Reshaping a nanobody against a Halorubellus transcriptional regulator

The surface covered by this nanobody, on a transcriptional regulator from Halorubellus, runs across short strands, neighbouring loops and the ends of helices. It mixes acidic side chains with small nonpolar ones such as alanine and proline. All the structures and effects described here were predicted, and no binding measurement contributed to them.

The target sequence, possibly one domain of the protein: MSPDVSDLSLEKRVVLLGLASLEAEDGTPAHAPRVRRSCSERVAPHSEAVVGTLDEATVARALNELDASGHVDRVTPDTTSAVGKGRPEFALAAPTDAALSALGDDDALADAVDAVRDAT

The starting nanobody: QVQLQESGGGLVQAGESLRLSCAASGGTSSINVMGWFRQAPGKEREFVASIRLSTGTSYAMDFVKGRFTISRDNSKNTLYLQMNSLKPEDTAVYYCAAGRGYAFSPPEEKYDYWGQGTQVTVSS

Backbone model:
Amino acid sequence: MSPDVSDLSLEKRVVLLGLASLEAEDGTPAHAPRVRRSCSERVAPHSEAVVGTLDEATVARALNELDASGHVDRVTPDTTSAVGKGRPEFALAAPTDAALSALGDDDALADAVDAVRDAT
Amino acid sequence: QVQLQESGGGLVQAGESLRLSCAASGGTSSINVMGWFRQAPGKEREFVASIRLSTGTSYAMDFVKGRFTISRDNSKNTLYLQMNSLKPEDTAVYYCAAGRGYAFSPPEEKYDYWGQGTQVTVSS
């Protein structure tokens, strides 16, 4: 099933692309701080529509909403302790190329998608 | 070493169904994604569908969407492909594959282990 990103906010599309950039380099599953860093380092420089930086809480909320909408999977680490669990991690719910193609149809992100593809 | 064994292939008429199975054994705890590929005569092997074992999340290519369903049993040692509404163009050798990574990746090199394949032939 090819992902449908046309109804996602720009914020969610940026976060999804940040995760896809990590997955293209075998860097998933990833927690929200790592996805935030990917967004600021790999997405924002290539898109004039992306202004400012997303804070970690915003990225975490976006990832949970993307999980609820079926665009990403929340993958709980297999580690367990008496005190607690590891941080939630996330991976794409579709092949990397399918996600990149869907996101590339958006003019705001087209250059960033090209940059992600060139880096892999 | 992980070993994969496909079964369930055969000859059917267009419109009929088949269910393929893939039994995984030997060191399977490191496997995170399993999937199906197919290769028709004279063509390159192509990705069909995959499933992330930990979550059960699955992905299938558009050319089989709505007709094929990938699943696994509770032990995560057996992968299934339910193939409904079969068409002559579905004729191929179907391969089970497994990978240690988490990505649903179409490139064959991302899958570490492969079965020997099972023939599916759909007559018109």

Residues are numbered sequentially along each chain, without an antibody numbering scheme. At the start, the binder's CDR2 surrounded the target's D73 with R52, T55 and T57, while Y59 and CDR3's F104 lay against the target's A94 and P95. Each variant was compared with the parent sequence, meaning the best design up to that point.

Once R52I and T57L were made in CDR2, the predicted interaction with the target was badly undermined. R52 had formed a salt bridge with the target's D73 and a hydrogen bond to its L92 backbone, and T57 had also hydrogen bonded to D73. The variant could not be placed reliably, probably because aliphatic side chains offer a carboxylate neither charge nor a hydrogen bond donor.

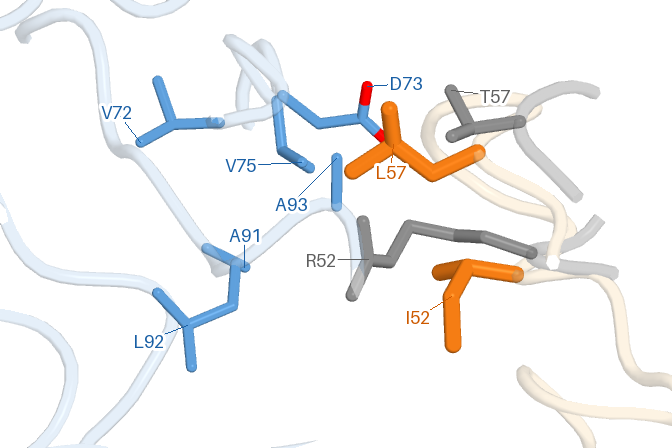
R52I and T57L laid onto the parent's pose near target D73 and L92, with old side chains gray, new ones orange and target residues blue. Dashes in these pictures mark polar contacts in a single prediction; only those that persist from model to model count as bonds in the text.

The computed outcome of T57P, Y59G, Y102R and F104Y was a greatly destabilized complex. No trustworthy pose emerged. Glycine removed the ring that had covered the target's M1, A94 and P95, proline removed a donor to its D73, and arginine put a charge where tyrosine had met its P29. Any of these, or the added hydroxyl at 104, could have contributed.

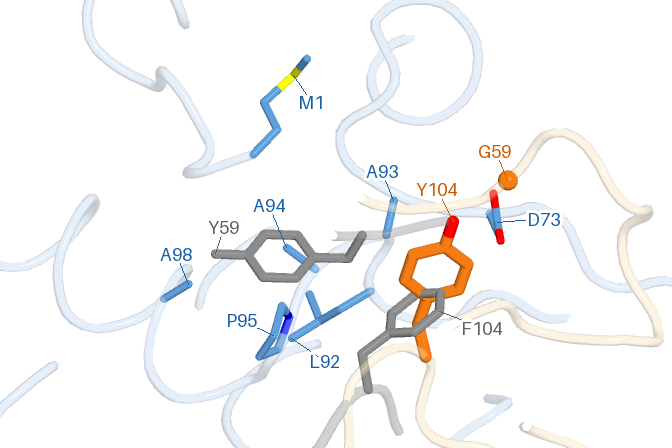
F104Y and Y59G superimposed on the parent's pose, near target M1, A94 and P95.

After F104L and P106S in CDR3, the predicted affinity was higher. Leucine kept phenylalanine's contacts with the target's A93 and A94 but gave up P95. Serine brushed the target's P95 and D97, where proline had made no steady contact. A smaller side chain and a freer backbone may have helped the loop settle, though the contacts alone hardly explain the gain. This variant became the parent sequence.

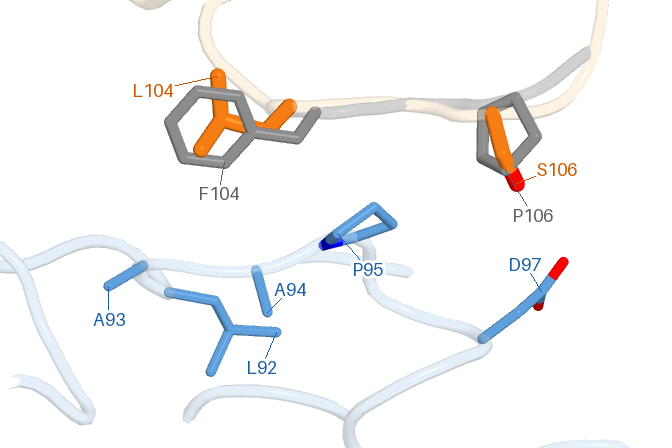
F104L and P106S beside target A93, A94, P95 and D97.

The binder was next altered by T57N, Y59F, A103N and L104F, and its modelled grip loosened sharply. N57 still hydrogen bonded to the target's D73 but left A93, and F59 lost the target's M1. N103 stayed against the target's E23, and F104 regained P95. The unedited T55 lost both its hydrogen bond and its packing with D73, suggesting that CDR2 had shifted.

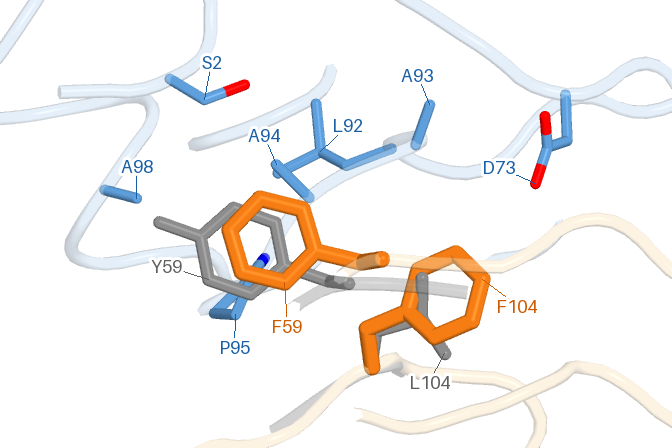
L104F and Y59F with target A93, A94 and P95.

With T57V, Y59N, Y102N and L104Y in place, the binder was predicted to fall far short of the parent sequence. Its position on the target was uncertain. Valine lacked the hydroxyl that had bonded to the target's D73, and the asparagines replaced rings resting on its M1, A94 and P95 and on its P29 and V75. Small polar groups were probably poor cover for those nonpolar patches.

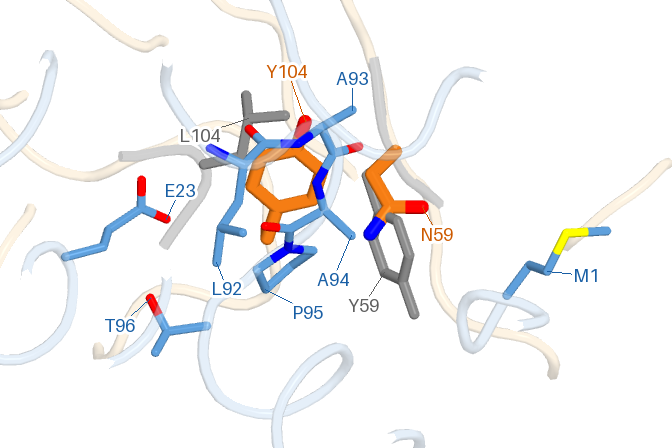
Y59N and L104Y overlaid on the parent's pose, near target M1, A93, A94 and P95.

When Y59W, G101R, Y102F and S106T were introduced, predicted binding improved. Tryptophan kept tyrosine's contacts and extended to the target's S2 and P3. F102 added the target's T28 and A91 to P29 and V75, and T106 packed properly against its P95. R101 reached the target's D26, where glycine had made no steady contact, while the binder's K110 lost its salt bridge to that residue. Broader packing plausibly drove the gain, though no edit can claim it alone. All four were carried forward.

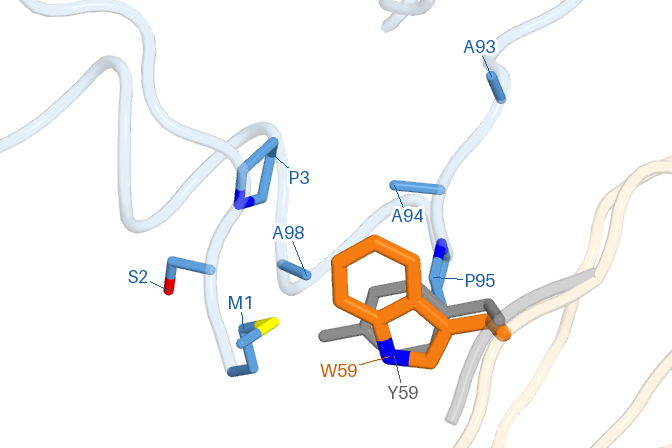
Y59W alongside target M1, S2, P3, A94 and P95.

Once R52K, T55D, T57F and R101K were made, the modelled interaction was severely undermined, leaving no dependable pose. The lysines preserved positive charge but lacked arginine's broad hydrogen bonding group. Aspartate put a negative charge where T55 had bonded to the target's D73, and phenylalanine removed another donor to it. Repulsion and lost bonds around D73 are a likely explanation.

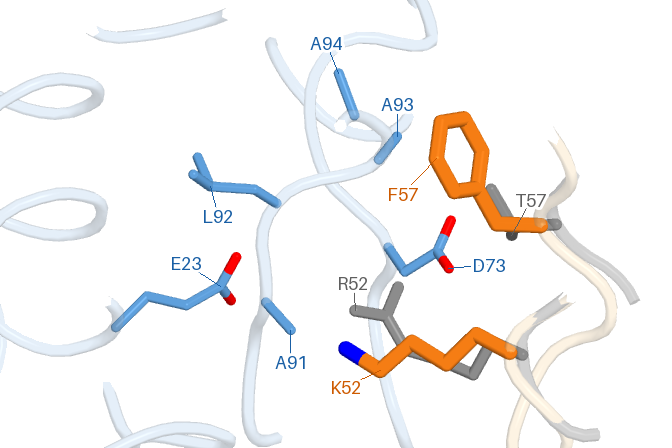
T57F and R52K placed on the parent's pose, near target D73, L92 and A93.

W59Y together with F102L was predicted to destabilize the complex greatly. Both shrank side chains with broad contacts, W59 across the target's N-terminus, A94 and P95, and F102 across its T28, P29, V75 and A91. No convincing arrangement was found. Tyrosine had served at 59 in earlier parents, which casts more suspicion on losing the ring at 102.

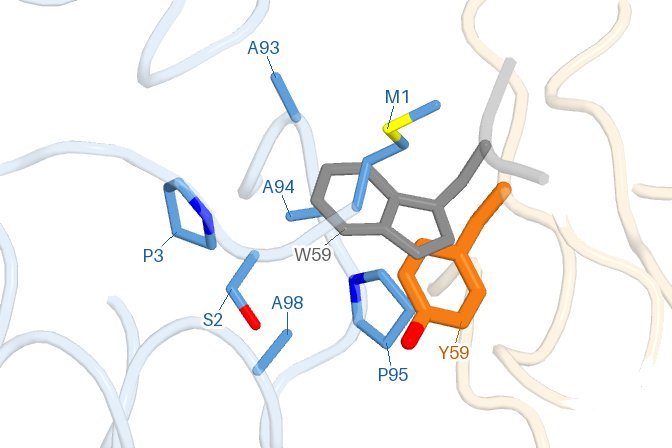
W59Y with target M1, S2, P3, A94 and P95.

After T57A and F102M, the expected affinity was much lower. Alanine could not keep threonine's hydrogen bond to the target's D73, and flexible methionine may have been a poor substitute for a flat ring against its P29 and V75. Without a reliable pose, the two effects could not be separated.

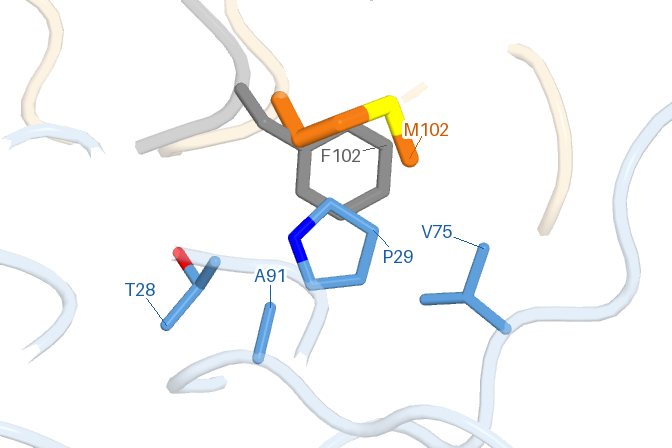
F102M with target T28, P29, V75 and A91.

T57N and A103G then altered the binder, and its predicted grip tightened. N57 packed against the target's D73 and A93 without threonine's hydrogen bond, and G103 only grazed the target's E23 and T96, where alanine had rested on E23. The gains appeared nearby: the backbones of F102 and L104 formed hydrogen bonds to the target's D26 and T96 respectively, and T55 reached its V75. L104 left the target's A93 and A94. Glycine's flexibility may have let CDR3 reseat itself, although it was not tested alone. This became the parent sequence, in which T106 also hydrogen bonded to the target's D97.

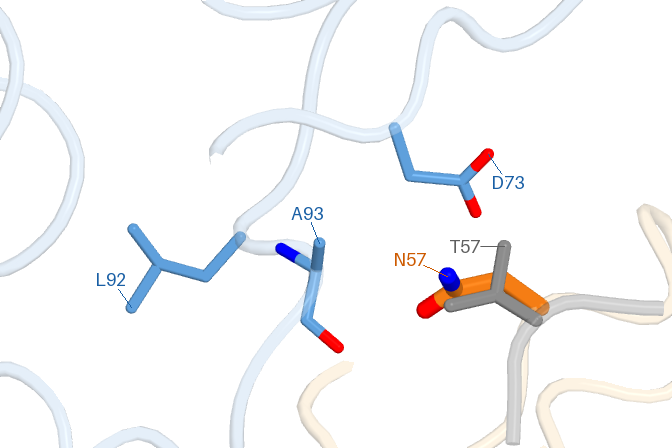
T57N next to target D73, L92 and A93.

With F102A and L104N in place, the binder heavily underperformed the parent sequence in the predictions and had no settled pose. Alanine removed the ring covering the target's T28, P29, V75 and A91, while asparagine replaced the leucine against its P95. Backbone hydrogen bonds remained chemically possible, but they probably depended on these side chains to hold the loop in position.

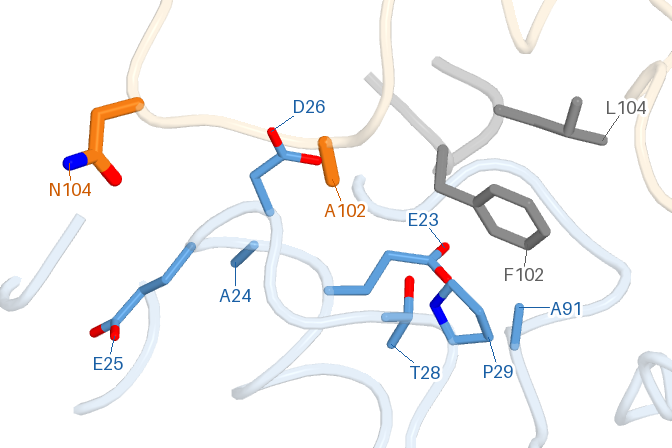
F102A and L104N set onto the parent's pose, near target D26, T28, P29 and A91.

When W59Y, R101K, T106I and K110A were introduced, predicted binding weakened. Y59 traded the target's P3 for M1, K101 stayed against its D26, and position 110 had no steady contact before or after. Isoleucine kept the target's P95 but lost threonine's hydrogen bonds to D97. L104 also lost its bonds to the target's T96, and P107 left D97, suggesting that the hydroxyl at 106 had helped fasten this stretch.

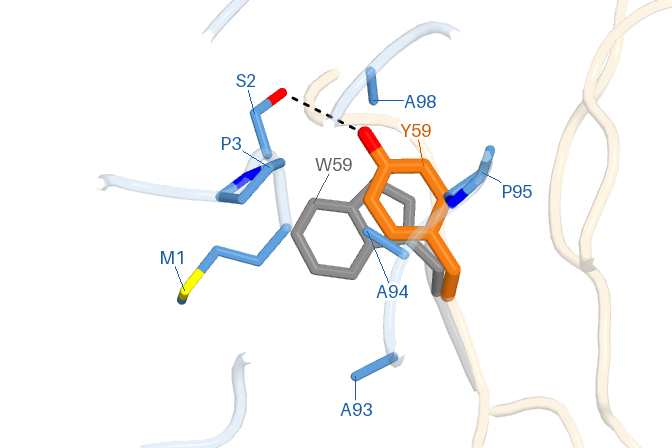
W59Y near target M1, P3, A94 and P95.

Once W59Y, F102Y, G103A and T106A were made, the computed interaction was strongly undermined. Y59 lost the target's P3, Y102 lost T28 and the backbone bond to D26, and A103 rested on the target's E23. A106 only skimmed the target's P95 and gave up D97, and L104's bonding to T96 thinned. R101 gained a salt bridge with the target's D26, which apparently could not offset these losses.

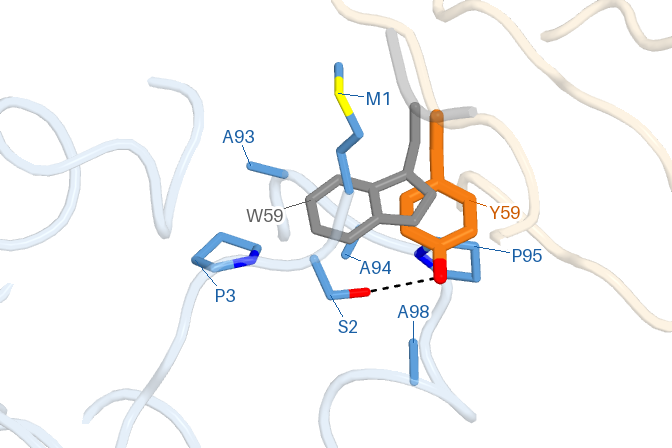
W59Y shown with target P3, A94 and P95.

The predicted outcome of L104Y and T106F was a much less stable complex. Both rings found more to touch, Y104 adding the target's A93 and A94 and F106 adding A98. However, the hydrogen bonds to the target's D97 vanished, bonding to its T96 was reduced, and over in CDR2, T55 let go of D73. The extra bulk may have levered the binder out of position.

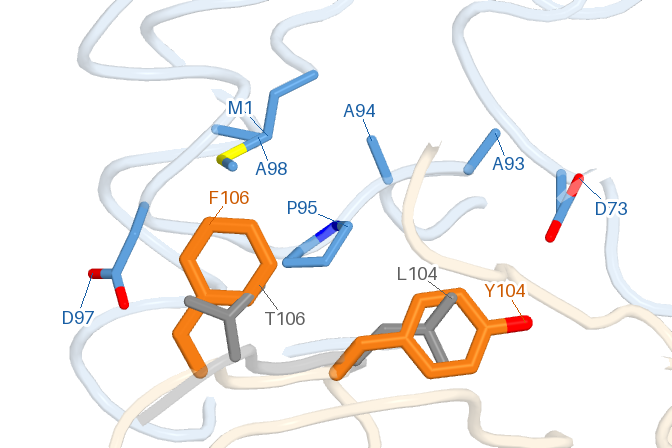
L104Y and T106F by target A93, A94, P95, D97 and A98.

After T55H and F102K, the modelled affinity was far lower. Histidine abandoned the target's D73 and lay against its P29 and V75. Lysine kept the backbone bond to the target's D26 and packed against that acid, leaving the patch phenylalanine had covered. R52's salt bridge moved from the target's D73 to E23. N57 gained a hydrogen bond to D73, but that seemed too little to replace the lost anchors.

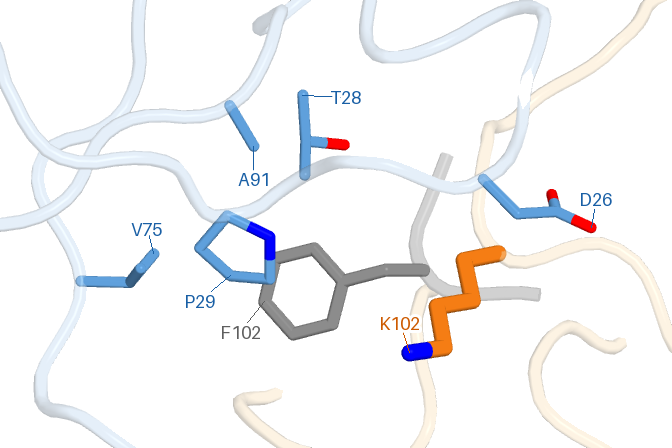
F102K with target D26, T28, P29, V75 and A91.

The binder was altered by F102Q, L104N, T106G and P107Y, and its predicted grip loosened greatly. No credible pose remained. Polar amides replaced the side chains covering the target's P29, V75 and P95, glycine removed the hydroxyl next to its D97, and tyrosine replaced the proline packed there. CDR3 had probably lost too much support at once.

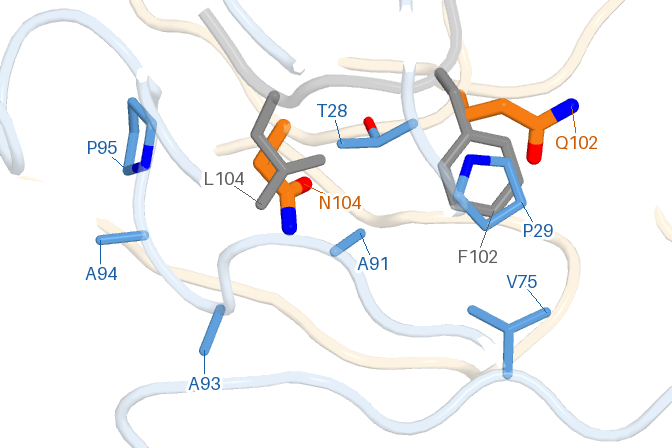
F102Q and L104N laid over the parent's pose, near target P29, V75, A91 and P95.

The best design overall was the parent sequence established by T57N and A103G. Relative to the start it carried T57N, Y59W, G101R, Y102F, A103G, F104L and P106T. It was predicted to bind far better, with a confidently modelled interface.

Its sequence: QVQLQESGGGLVQAGESLRLSCAASGGTSSINVMGWFRQAPGKEREFVASIRLSTGNSWAMDFVKGRFTISRDNSKNTLYLQMNSLKPEDTAVYYCAAGRRFGLSTPEEKYDYWGQGTQVTVSS

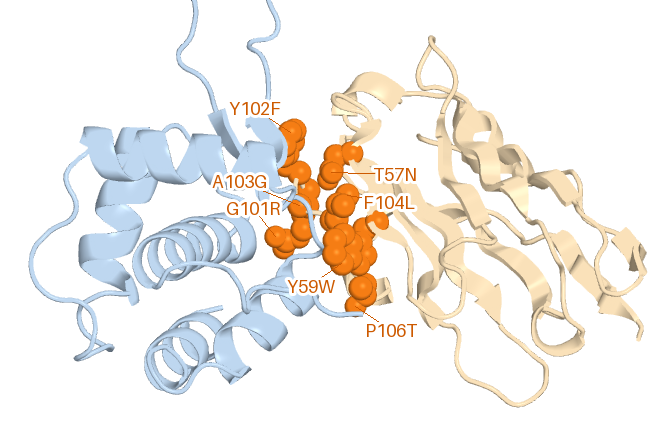
The final complex, with the target pale blue, the binder pale orange and side chains that differ from the start as orange spheres.

For this target, the predictions favor a binder that meets the target's D73 with arginine at 52 and a small hydrogen bond donor, threonine, at 55, supported by asparagine or threonine at 57. They favor broad rings on the nonpolar patches: tryptophan at 59 over the target's P3, A94 and P95, and phenylalanine at 102 over its T28, P29, V75 and A91. In the rest of CDR3, they favor arginine at 101 beside the target's D26, flexible glycine at 103, leucine at 104 with its backbone bonded to the target's T96, and threonine at 106 to engage its D97.

They disfavor nonpolar or acidic replacements around the target's D73, nonaromatic residues at 59 and 102, and bulky rings at 104 and 106, even when those touch more of the target. Because the edits always came in groups, these preferences are better supported as a set than one by one.